Target, a YkgJ family cysteine cluster protein from Lentisphaerota (possibly a single domain of it): MKLIISDYNRKKITEILKIYREIRKASEVFEKENHVFCPEGCGFCCNSTEVDGTILGALPLAHFLLKISDNKTINSILEKLNDLDERSPCFFFRKDSDIDWKGRCSVYKYRLLVCRLFGFYRRKDKHGKYITGTCRILKNNYHSFDSKNCIAPGIADFSTRFTSIGSDSETKLIPINLAIKNAIEYLQFDMMKEALKRQ

Starting design, an 85-residue minibinder: SKAFDILFKTLKENKDKYFESDEEYKEDIKIIKEIKDVLVNNKDLSPEKYHELSRKFRKTNPKTRTLFFKTILEEGEKGAKKSSN

In silico complex, binder last:
């Protein structure tokens, strides 16, 4: 079936994707200016049980999944997400390897906000100062990198625009699998509401 | 409304095929009526409310869910693509 969502949600997804493109550009500037880059093929940053997301940030992924999948596939995805413990590794980012290879390629383009800021991110040190956090691999490769004098892109740079797009419930941080599940369910019912308008 | 009327009629006509008991049928109808009321009468629903409705919907018989999506989405799609009358 062809996916038809409301103009309201289409506009929200467009604005979210625009922010995601701005994050990519800011990250590219930071990487070039500081000569720090993630090694090819490193997926270690994405494997965590403690990743949170927002329903709002998951809407582009949910829309993509609904667009490419039939009803059987979507129901299967939702059942699997519902059966996971709340603090499970991300359903889509964890094992798109040798066995489930197609999911990873399809999902990478529509990663949530947190996934786009992982390699370099703004964090507080022990003394409350903001510094650029890096993963272990970048620390090992760039011993002389001065994290205190470089400001990586962070959620705070985009948070006012991001949160203004959605409601409080859509911008609340929740476990990432729950955010994705709720985003899919939200768009399914939005699609049904649009179908009723066309009757 | 029209699509929901078709859905309710189809469920009633196939009650004995789809459901193991009259109580299962009645519960599914109750859930679908609640979904209809919320979706038709309330334009600004939170994600939490949609999640609640989705949980209730998933308790229904699988044939009810399949027929719901087929009827509501296909009838809505037909109306969008073609002038009625």
């Amino acid at each position: 079936m062809k996916l038809i969502i409301s103009d309201y949600n289409r506009k929200k997804i467009t604005e979210i994707l625009k922010i995601y493109r701005e994050i990519r550009k800011a990250s590219e500037v930071f990487e070039k200016e500081n000569h720090v880059f993630c090694p090819e093929g490193c997926g270690f940053c994405c494997n965590s049980t403690e990743v949170d997301g927002t329903i709002l940030g998951a809407l582009p992924l949910a829309h993509f999944l609904l667009k490419i999948s039939d009803n059987k596939t979507i129901n299967s995805i939702l059942e699997k997400l519902n059966d996971l413990d709340e603090r499970s590794p991300c359903f889509f980012f964890r094992k798109d390897s040798d066995i489930d290879w197609k999911g990873r390629c399809s999902v990478y383009k529509y990663r949530l906000l947190v996934c786009r800021l992982f390699g370099f991110y703004r964090r507080k040190d022990k003394h409350g100062k903001y510094i650029t956090g890096t993963c272990r691999i970048l620390k090992n490769n760039y011993h002389s990198f001065d994290s205190k004098n470089c400001i990586a892109p962070g959620i705070a740079d985009f948070s006012t625009r991001f949160t203004s797009i959605g409601s409080d419930s859509e911008t609340k941080l929740i476990p990432i699998n729950l955010a994705i599940k709720n985003a899919i369910e939200y768009l399914q019912f939005d699609m049904m509401k649009e179908a009723l308008k066309r009757q | 409304s029209k699509a929901f009327d078709i859905l309710f009629k189809t469920l009633k006509e196939n009650k004995d095929k789809y459901f193991e008991s009259d109580e299962e049928y009645k519960e599914d109808i109750k859930i679908i009526k609640e979904i209809k009321d919320v979706l038709v009468n309330n334009k600004d629903l939170s994600p939490e409310k949609y999640h609640e409705l989705s949980r209730k919907f998933r308790k229904t018989n699988p044939k009810t869910r399949t027929l719901f999506f087929k009827t509501i989405l296909e009838e809505g799609e037909k109306g969008a693509k073609k002038s009625s009358n």

The site is largely helical. The binder's third helix lies against target Ser169, Glu170 and the stretch from Lys181 to Phe189, while its fourth helix reaches target Met1, Met192, Ala195 and Leu196. All structures and effects on binding described here are computed by a predictive model, and none is measured.

## Mutant 1: H51F/T66H

H51F/T66H far outperforms the starting design in silico and becomes the running best. In helix 3, His51 hydrogen-bonds to target Asn182 and Glu185; Phe51 instead packs against target Ile55, Ser169, Glu170 and Tyr186, probably burying more nonpolar surface. In helix 4, His66 hydrogen-bonds to target Asn75, where Thr66 has no lasting partner. Either substitution could account for the gain.

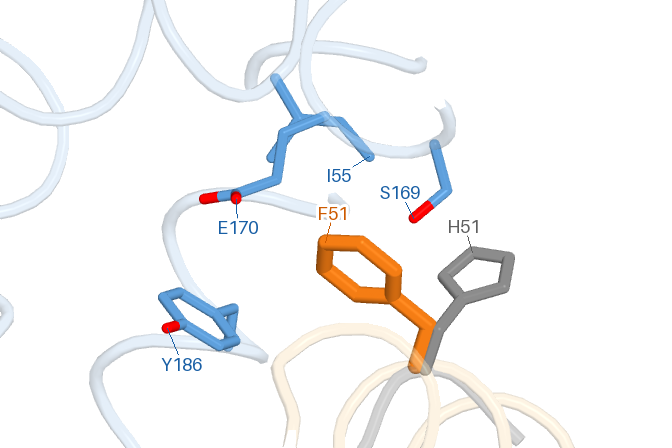
H51F beside target Ile55, Ser169, Glu170 and Tyr186, with the old binder laid onto the new pose (old side chain gray, new orange, target residues blue). Dashes in these pictures mark polar contacts in a single prediction; only those that persist from model to model count as bonds in the text.

## Mutant 2: F69L

F69L is predicted to be harmful. Phe69, in helix 4, rests on target Asn71, Gln188 and Met192. Leucine keeps the latter two but loses Asn71, and neighboring Phe68 leaves target Phe189. Looser packing in this particular setting may be the cause.

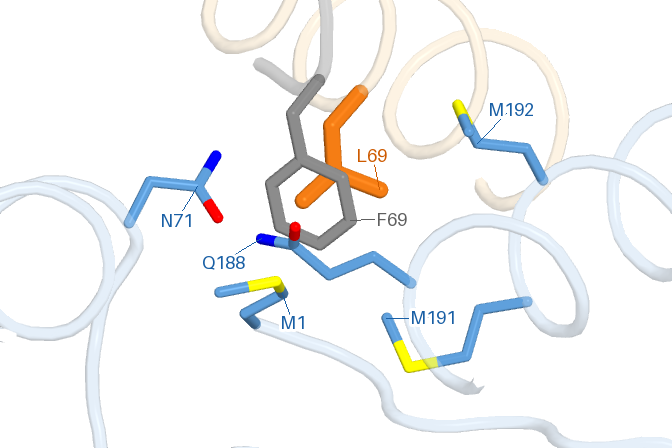
F69L with target Asn71, Gln188 and Met192.

## Mutant 3: R58Q

R58Q ranks worse than the running best. From helix 3, Arg58 forms salt bridges with target Glu79 and Glu185. Neutral glutamine can only hydrogen-bond to Glu185, and binder Arg65 also loses its bridge to Glu79. These acidic residues appear to favor a positive partner.

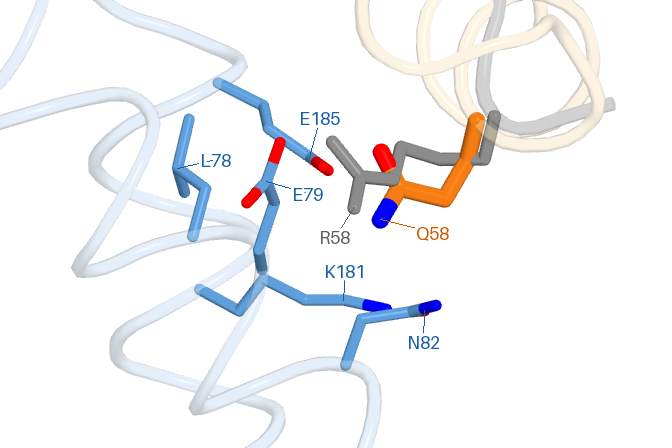
R58Q with target Glu79, Lys181 and Glu185.

## Mutant 4: F4I/Y50E

By the model, F4I/Y50E is less likely to bind. Phe4, in helix 1, packs on target Leu196, which isoleucine only grazes. In helix 3, Glu50 gives up the tyrosine's contacts with target Tyr186 and Phe189, gaining a salt bridge to target Lys193 but approaching the like-charged Asp190. Both substitutions sacrifice aromatic packing, and either may be responsible.

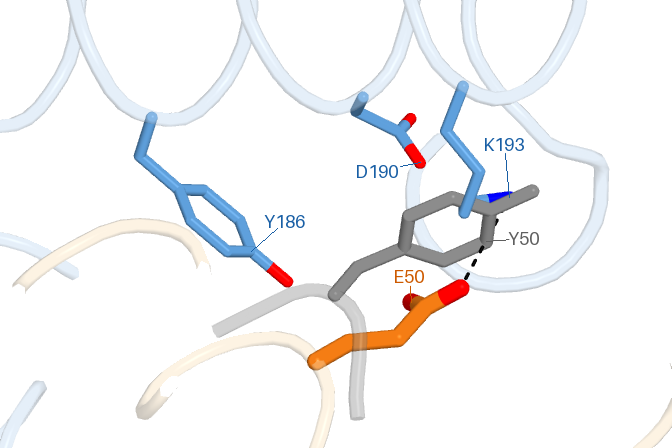
Y50E with target Tyr186, Asp190 and Lys193, the old binder laid onto the new pose.

## Mutant 5: G76E

G76E underperforms in silico. Gly76, in helix 4, makes little contact, whereas glutamate packs on target Leu3 and Ala195 and pairs with Arg198. However, binder Ile72 loses target Leu196 and binder Leu73 loses target Met191. The added side chain may disturb nonpolar packing worth more than its salt bridge.

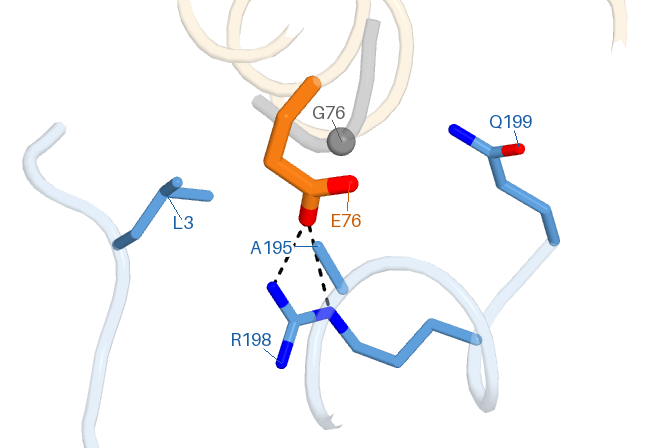
G76E with target Leu3, Ala195 and Arg198.

## Mutant 6: E48K

The model ranks E48K worse. Early in helix 3, the Glu48 carboxylate hydrogen-bonds to target Ser167 and Ser169. Lysine, which cannot accept such bonds with its side chain, finds no stable contact, and adjacent Pro47 comes off target Glu170. The serines seem to help anchor this end of the helix.

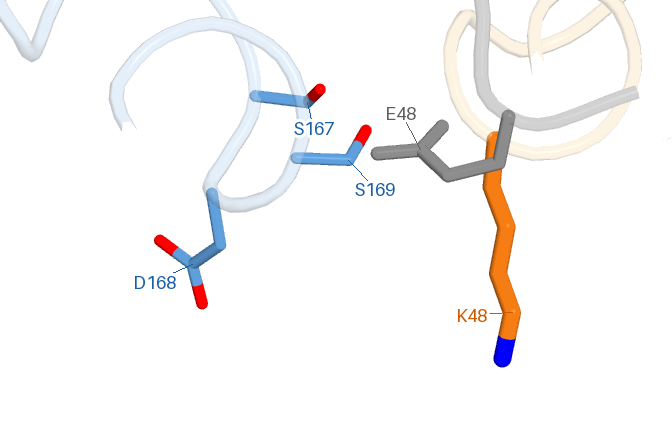
E48K with target Ser167, Asp168 and Ser169.

## Mutant 7: D44N/F69W/K70Y/L73Q

D44N/F69W/K70Y/L73Q is predicted to be harmless but no improvement, and is not retained. Loop position 44 and helix 4 position 70 stay peripheral. Trp69 keeps target Gln188 and Met192 while exchanging Asn71 for Phe189. Gln73 packs on target Leu3 and Asn71, where leucine meets Met1 and Met191. This region seems adaptable, although gains and losses may cancel.

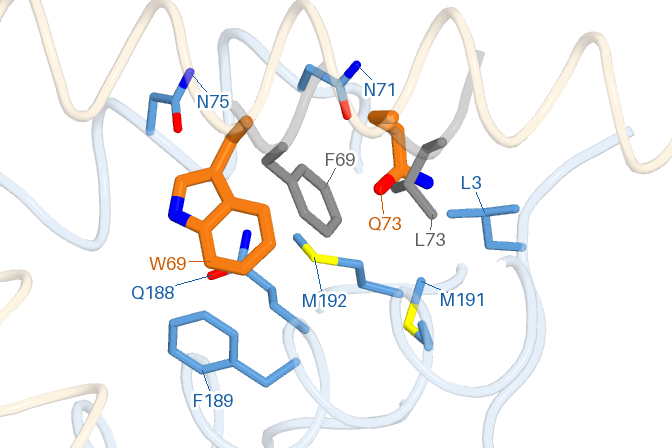
F69W and L73Q with target Leu3, Asn71, Gln188, Phe189 and Met192.

## Mutant 8: S54N

S54N lowers the modelled likelihood of binding. At this helix 3 position, serine and asparagine both hydrogen-bond to target Glu185. The differences lie nearby: binder Pro47 loses target Tyr186, and binder Leu53 loses target Phe189. A larger side chain may keep the helix from sitting as closely.

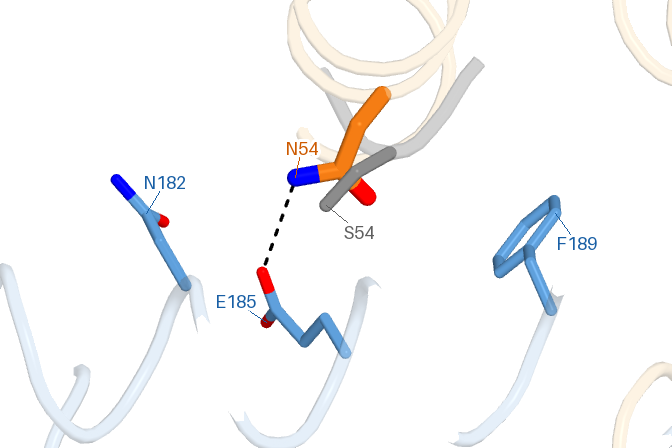
S54N with target Asn182, Glu185 and Phe189.

## Mutant 9: N14D

N14D ranks far better and is carried forward as the running best. Neither asparagine nor aspartate at this helix 1 position has a persistent target contact. Elsewhere, binder Leu39 gains target Phe189 as binder Phe68 loses it, and binder Glu74 reaches target Met1. These small shifts do not explain so large a gain.

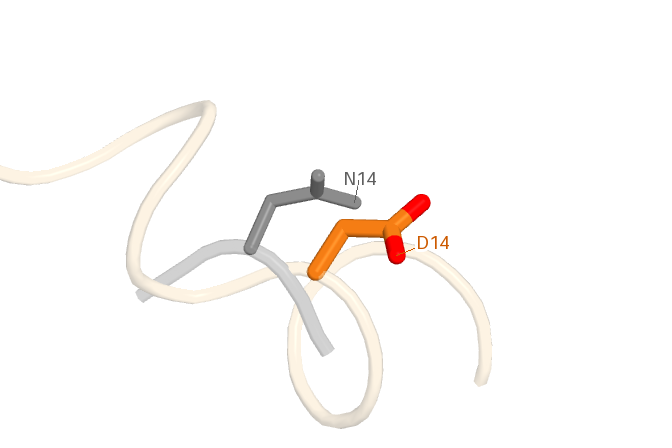
N14D, with no target residue near enough to be drawn.

## Mutant 10: K43H/S54V/I72M/E74R

K43H/S54V/I72M/E74R is predicted to be very harmful. Loop position 43 remains marginal. Val54 adds packing on target Phe189 to the contact with Glu185, but has no hydroxyl to offer that carboxylate. In helix 4, Met72 keeps target Met192 but loses Leu196, and Arg74 loses target Met1. The damage cannot be assigned to any one substitution.

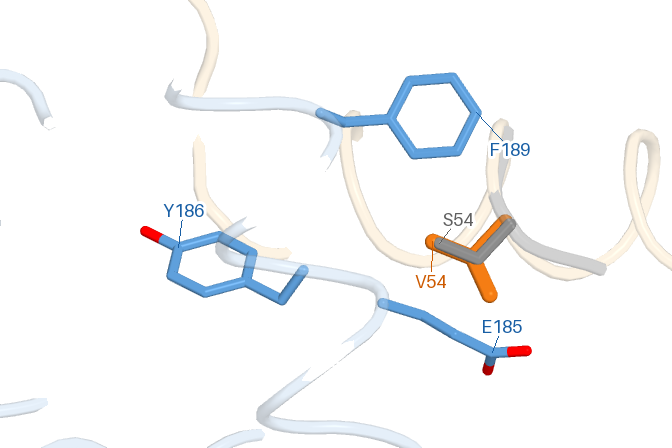
S54V with target Glu185, Tyr186 and Phe189.

## Mutant 11: R58Q

R58Q, now in the Asp14 background, underperforms by a wide margin. Here Arg58 hydrogen-bonds to target Asn182 and forms a salt bridge with Glu185, despite the nearby positive charge of Lys181. Glutamine merely packs on Glu185, and binder Leu39 loses several contacts. The ion pair with Glu185, lost in both backgrounds, probably matters.

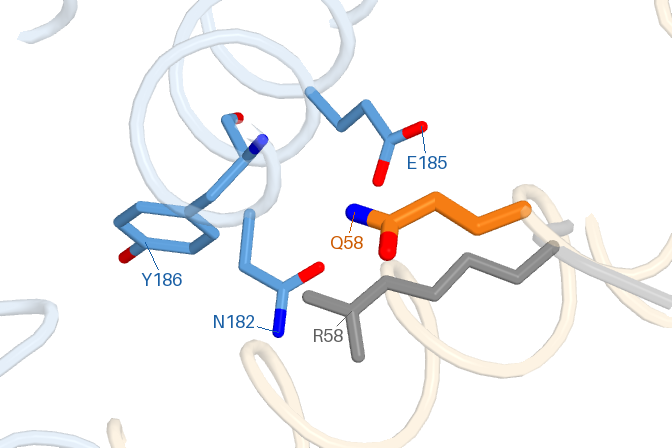
R58Q with target Asn182, Glu185 and Tyr186, the old binder laid onto the new pose.

## Mutant 12: F4Y/E48I/R58E/A80G

F4Y/E48I/R58E/A80G ranks worse. Tyr4 preserves the packing on target Leu196, and Gly80 loses only a glancing contact with target Arg198. Ile48 cannot hydrogen-bond to the two target serines, while Glu58 sets a negative charge beside target Glu185. The binder also shifts its position. The lost polar pairings are plausible causes, though neither is isolated here.

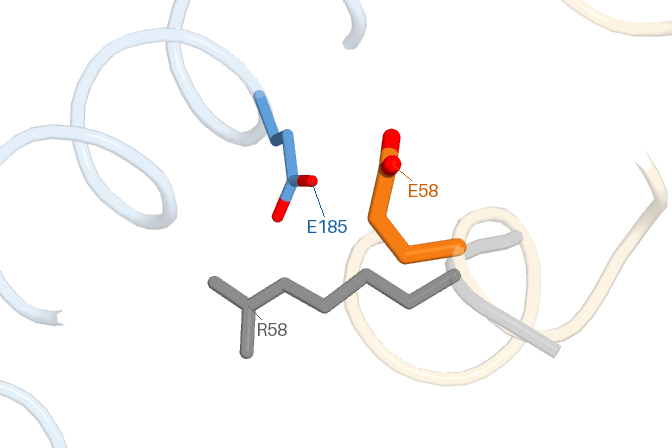
R58E with target Glu185, the old binder laid onto the new pose.

## Mutant 13: S1F/P47L

S1F/P47L is much less likely to bind, by the model. In the running best, terminal Ser1 brushes target Gln199, and Pro47 packs on target Glu170 and Tyr186. Proline suits the first turn of a helix, so replacing it could unsettle helix 3. The mutant cannot be placed reliably on the target, leaving its contacts and the cause uncertain.

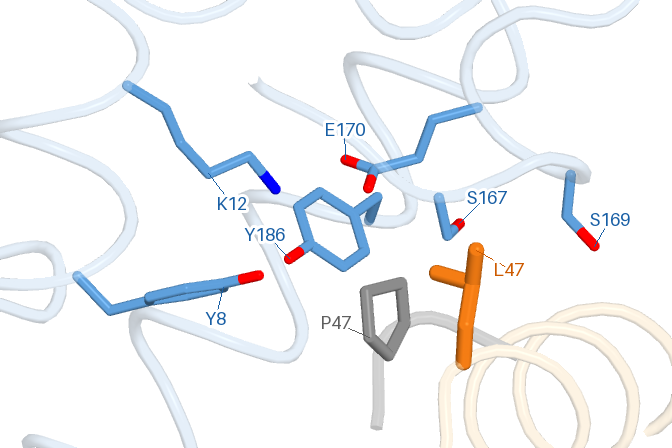
P47L with target Ser169, Glu170 and Tyr186, the mutant laid onto the earlier design's pose.

## Mutant 14: Y50F

Y50F ranks far worse. Phenylalanine keeps the tyrosine's packing on target Tyr186 and Phe189 and adds Asp190 and Lys193. The missing hydroxyl may suit those charged neighbors better than a bare ring does, but Tyr50 shows no steady hydrogen bond in the running best, so the contacts leave the drop largely unexplained.

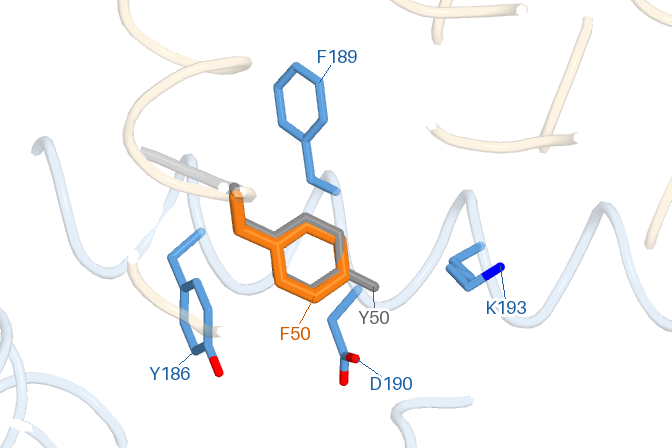
Y50F with target Tyr186, Phe189, Asp190 and Lys193.

## Mutant 15: S1E

S1E is predicted to do considerable harm. Like serine, glutamate at the binder's N-terminus scarcely meets target Gln199. Binder Leu39 loses target Phe189, but nothing at the substituted position accounts for the result.

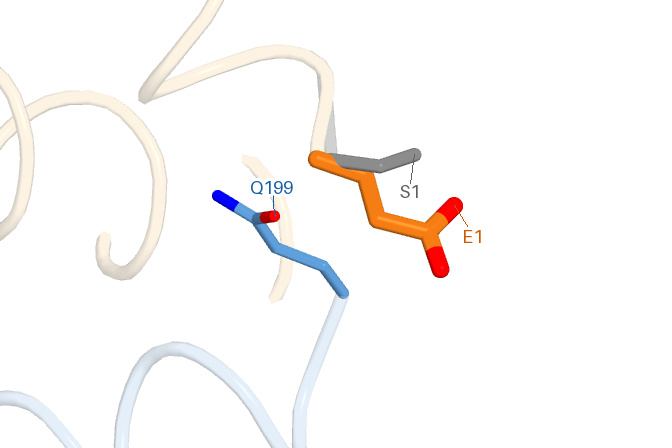
S1E with target Gln199.

## Mutant 16: F57I/H66Y/F69V/L73I

F57I/H66Y/F69V/L73I outperforms the running best in silico and replaces it. Ile57, in helix 3, stays on target Phe189. Tyr66 loses the histidine's side-chain hydrogen bonds to target Asn71 and Asn75, but keeps a backbone bond to Asn71 and adds packing on Lys72. Val69 retains target Asn71 and Met192 while losing Gln188, and Ile73 adds Met192 to its contacts with target Met1 and Met191.

Binder Ser54 also regains its hydrogen bond to target Glu185, and binder Arg65 packs on target Leu78 and Glu185. The gain may reflect collective repacking, and it shows that position 69 need not be aromatic in this setting.

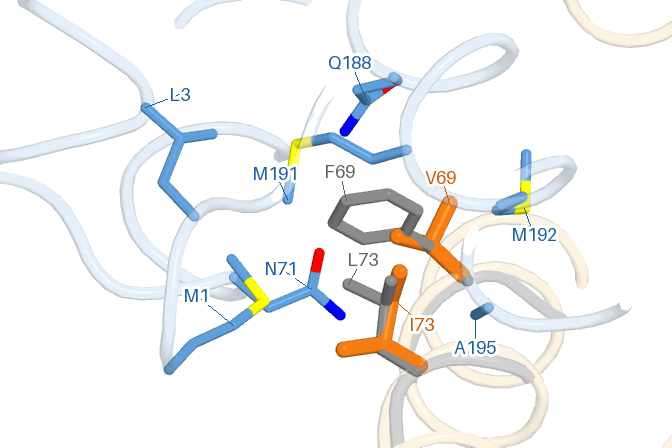
L73I and F69V with target Met1, Asn71, Met191 and Met192.

## Mutant 17: Y66H/F68M

Y66H/F68M ranks about level with the running best, which stays unchanged. His66 keeps the backbone bond to target Asn71 but loses the tyrosine's packing on Asn71 and Lys72. Met68, also in helix 4, holds target Met192 but not Phe189. These lost contacts appear dispensable, at least in this combination.

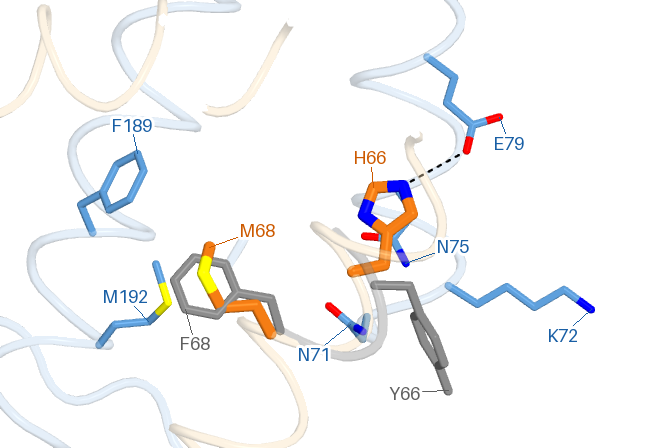
Y66H and F68M with target Asn71, Lys72, Phe189 and Met192.

## The resulting design

Mutant 16 is the best overall. It carries N14D/H51F/F57I/T66Y/F69V/L73I relative to the start, ranks far better, and has a confidently predicted interface.

Its sequence is: SKAFDILFKTLKEDKDKYFESDEEYKEDIKIIKEIKDVLVNNKDLSPEKYFELSRKIRKTNPKTRYLFVKTIIEEGEKGAKKSSN

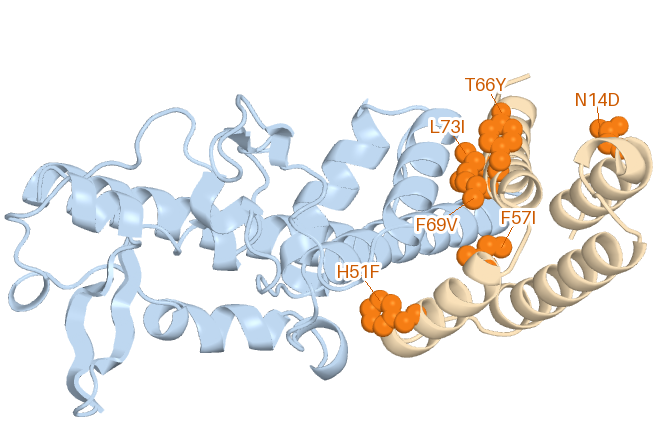
The final complex, with the target pale blue, the binder pale orange and side chains that differ from the start as orange spheres.

The predictions favor a binder that covers the target's nonpolar surface and meets its polar groups at a few specific points. Target Tyr186 and Phe189 take ring and aliphatic packing from binder Leu39, Pro47, Tyr50, Phe51, Leu53 and Ile57. Tyrosine is preferred at position 50, even over phenylalanine. Target Met1, Met191, Met192 and Leu196 are covered by binder Phe4, Phe68, Val69, Ile72 and Ile73. Side-chain shape seems more negotiable here and depends on the neighbors, and either histidine or tyrosine serves at position 66.

Among polar positions, the model favors arginine at 58 and a small serine at 54, both facing target Glu185, and glutamate at 48 to accept hydrogen bonds from target Ser167 and Ser169. It disfavors removing the positive charge at 58, enlarging position 54, and putting glutamate in place of Gly76. Binder Asp14 and Ser1 are also worth keeping, although contacts do not explain their predicted value.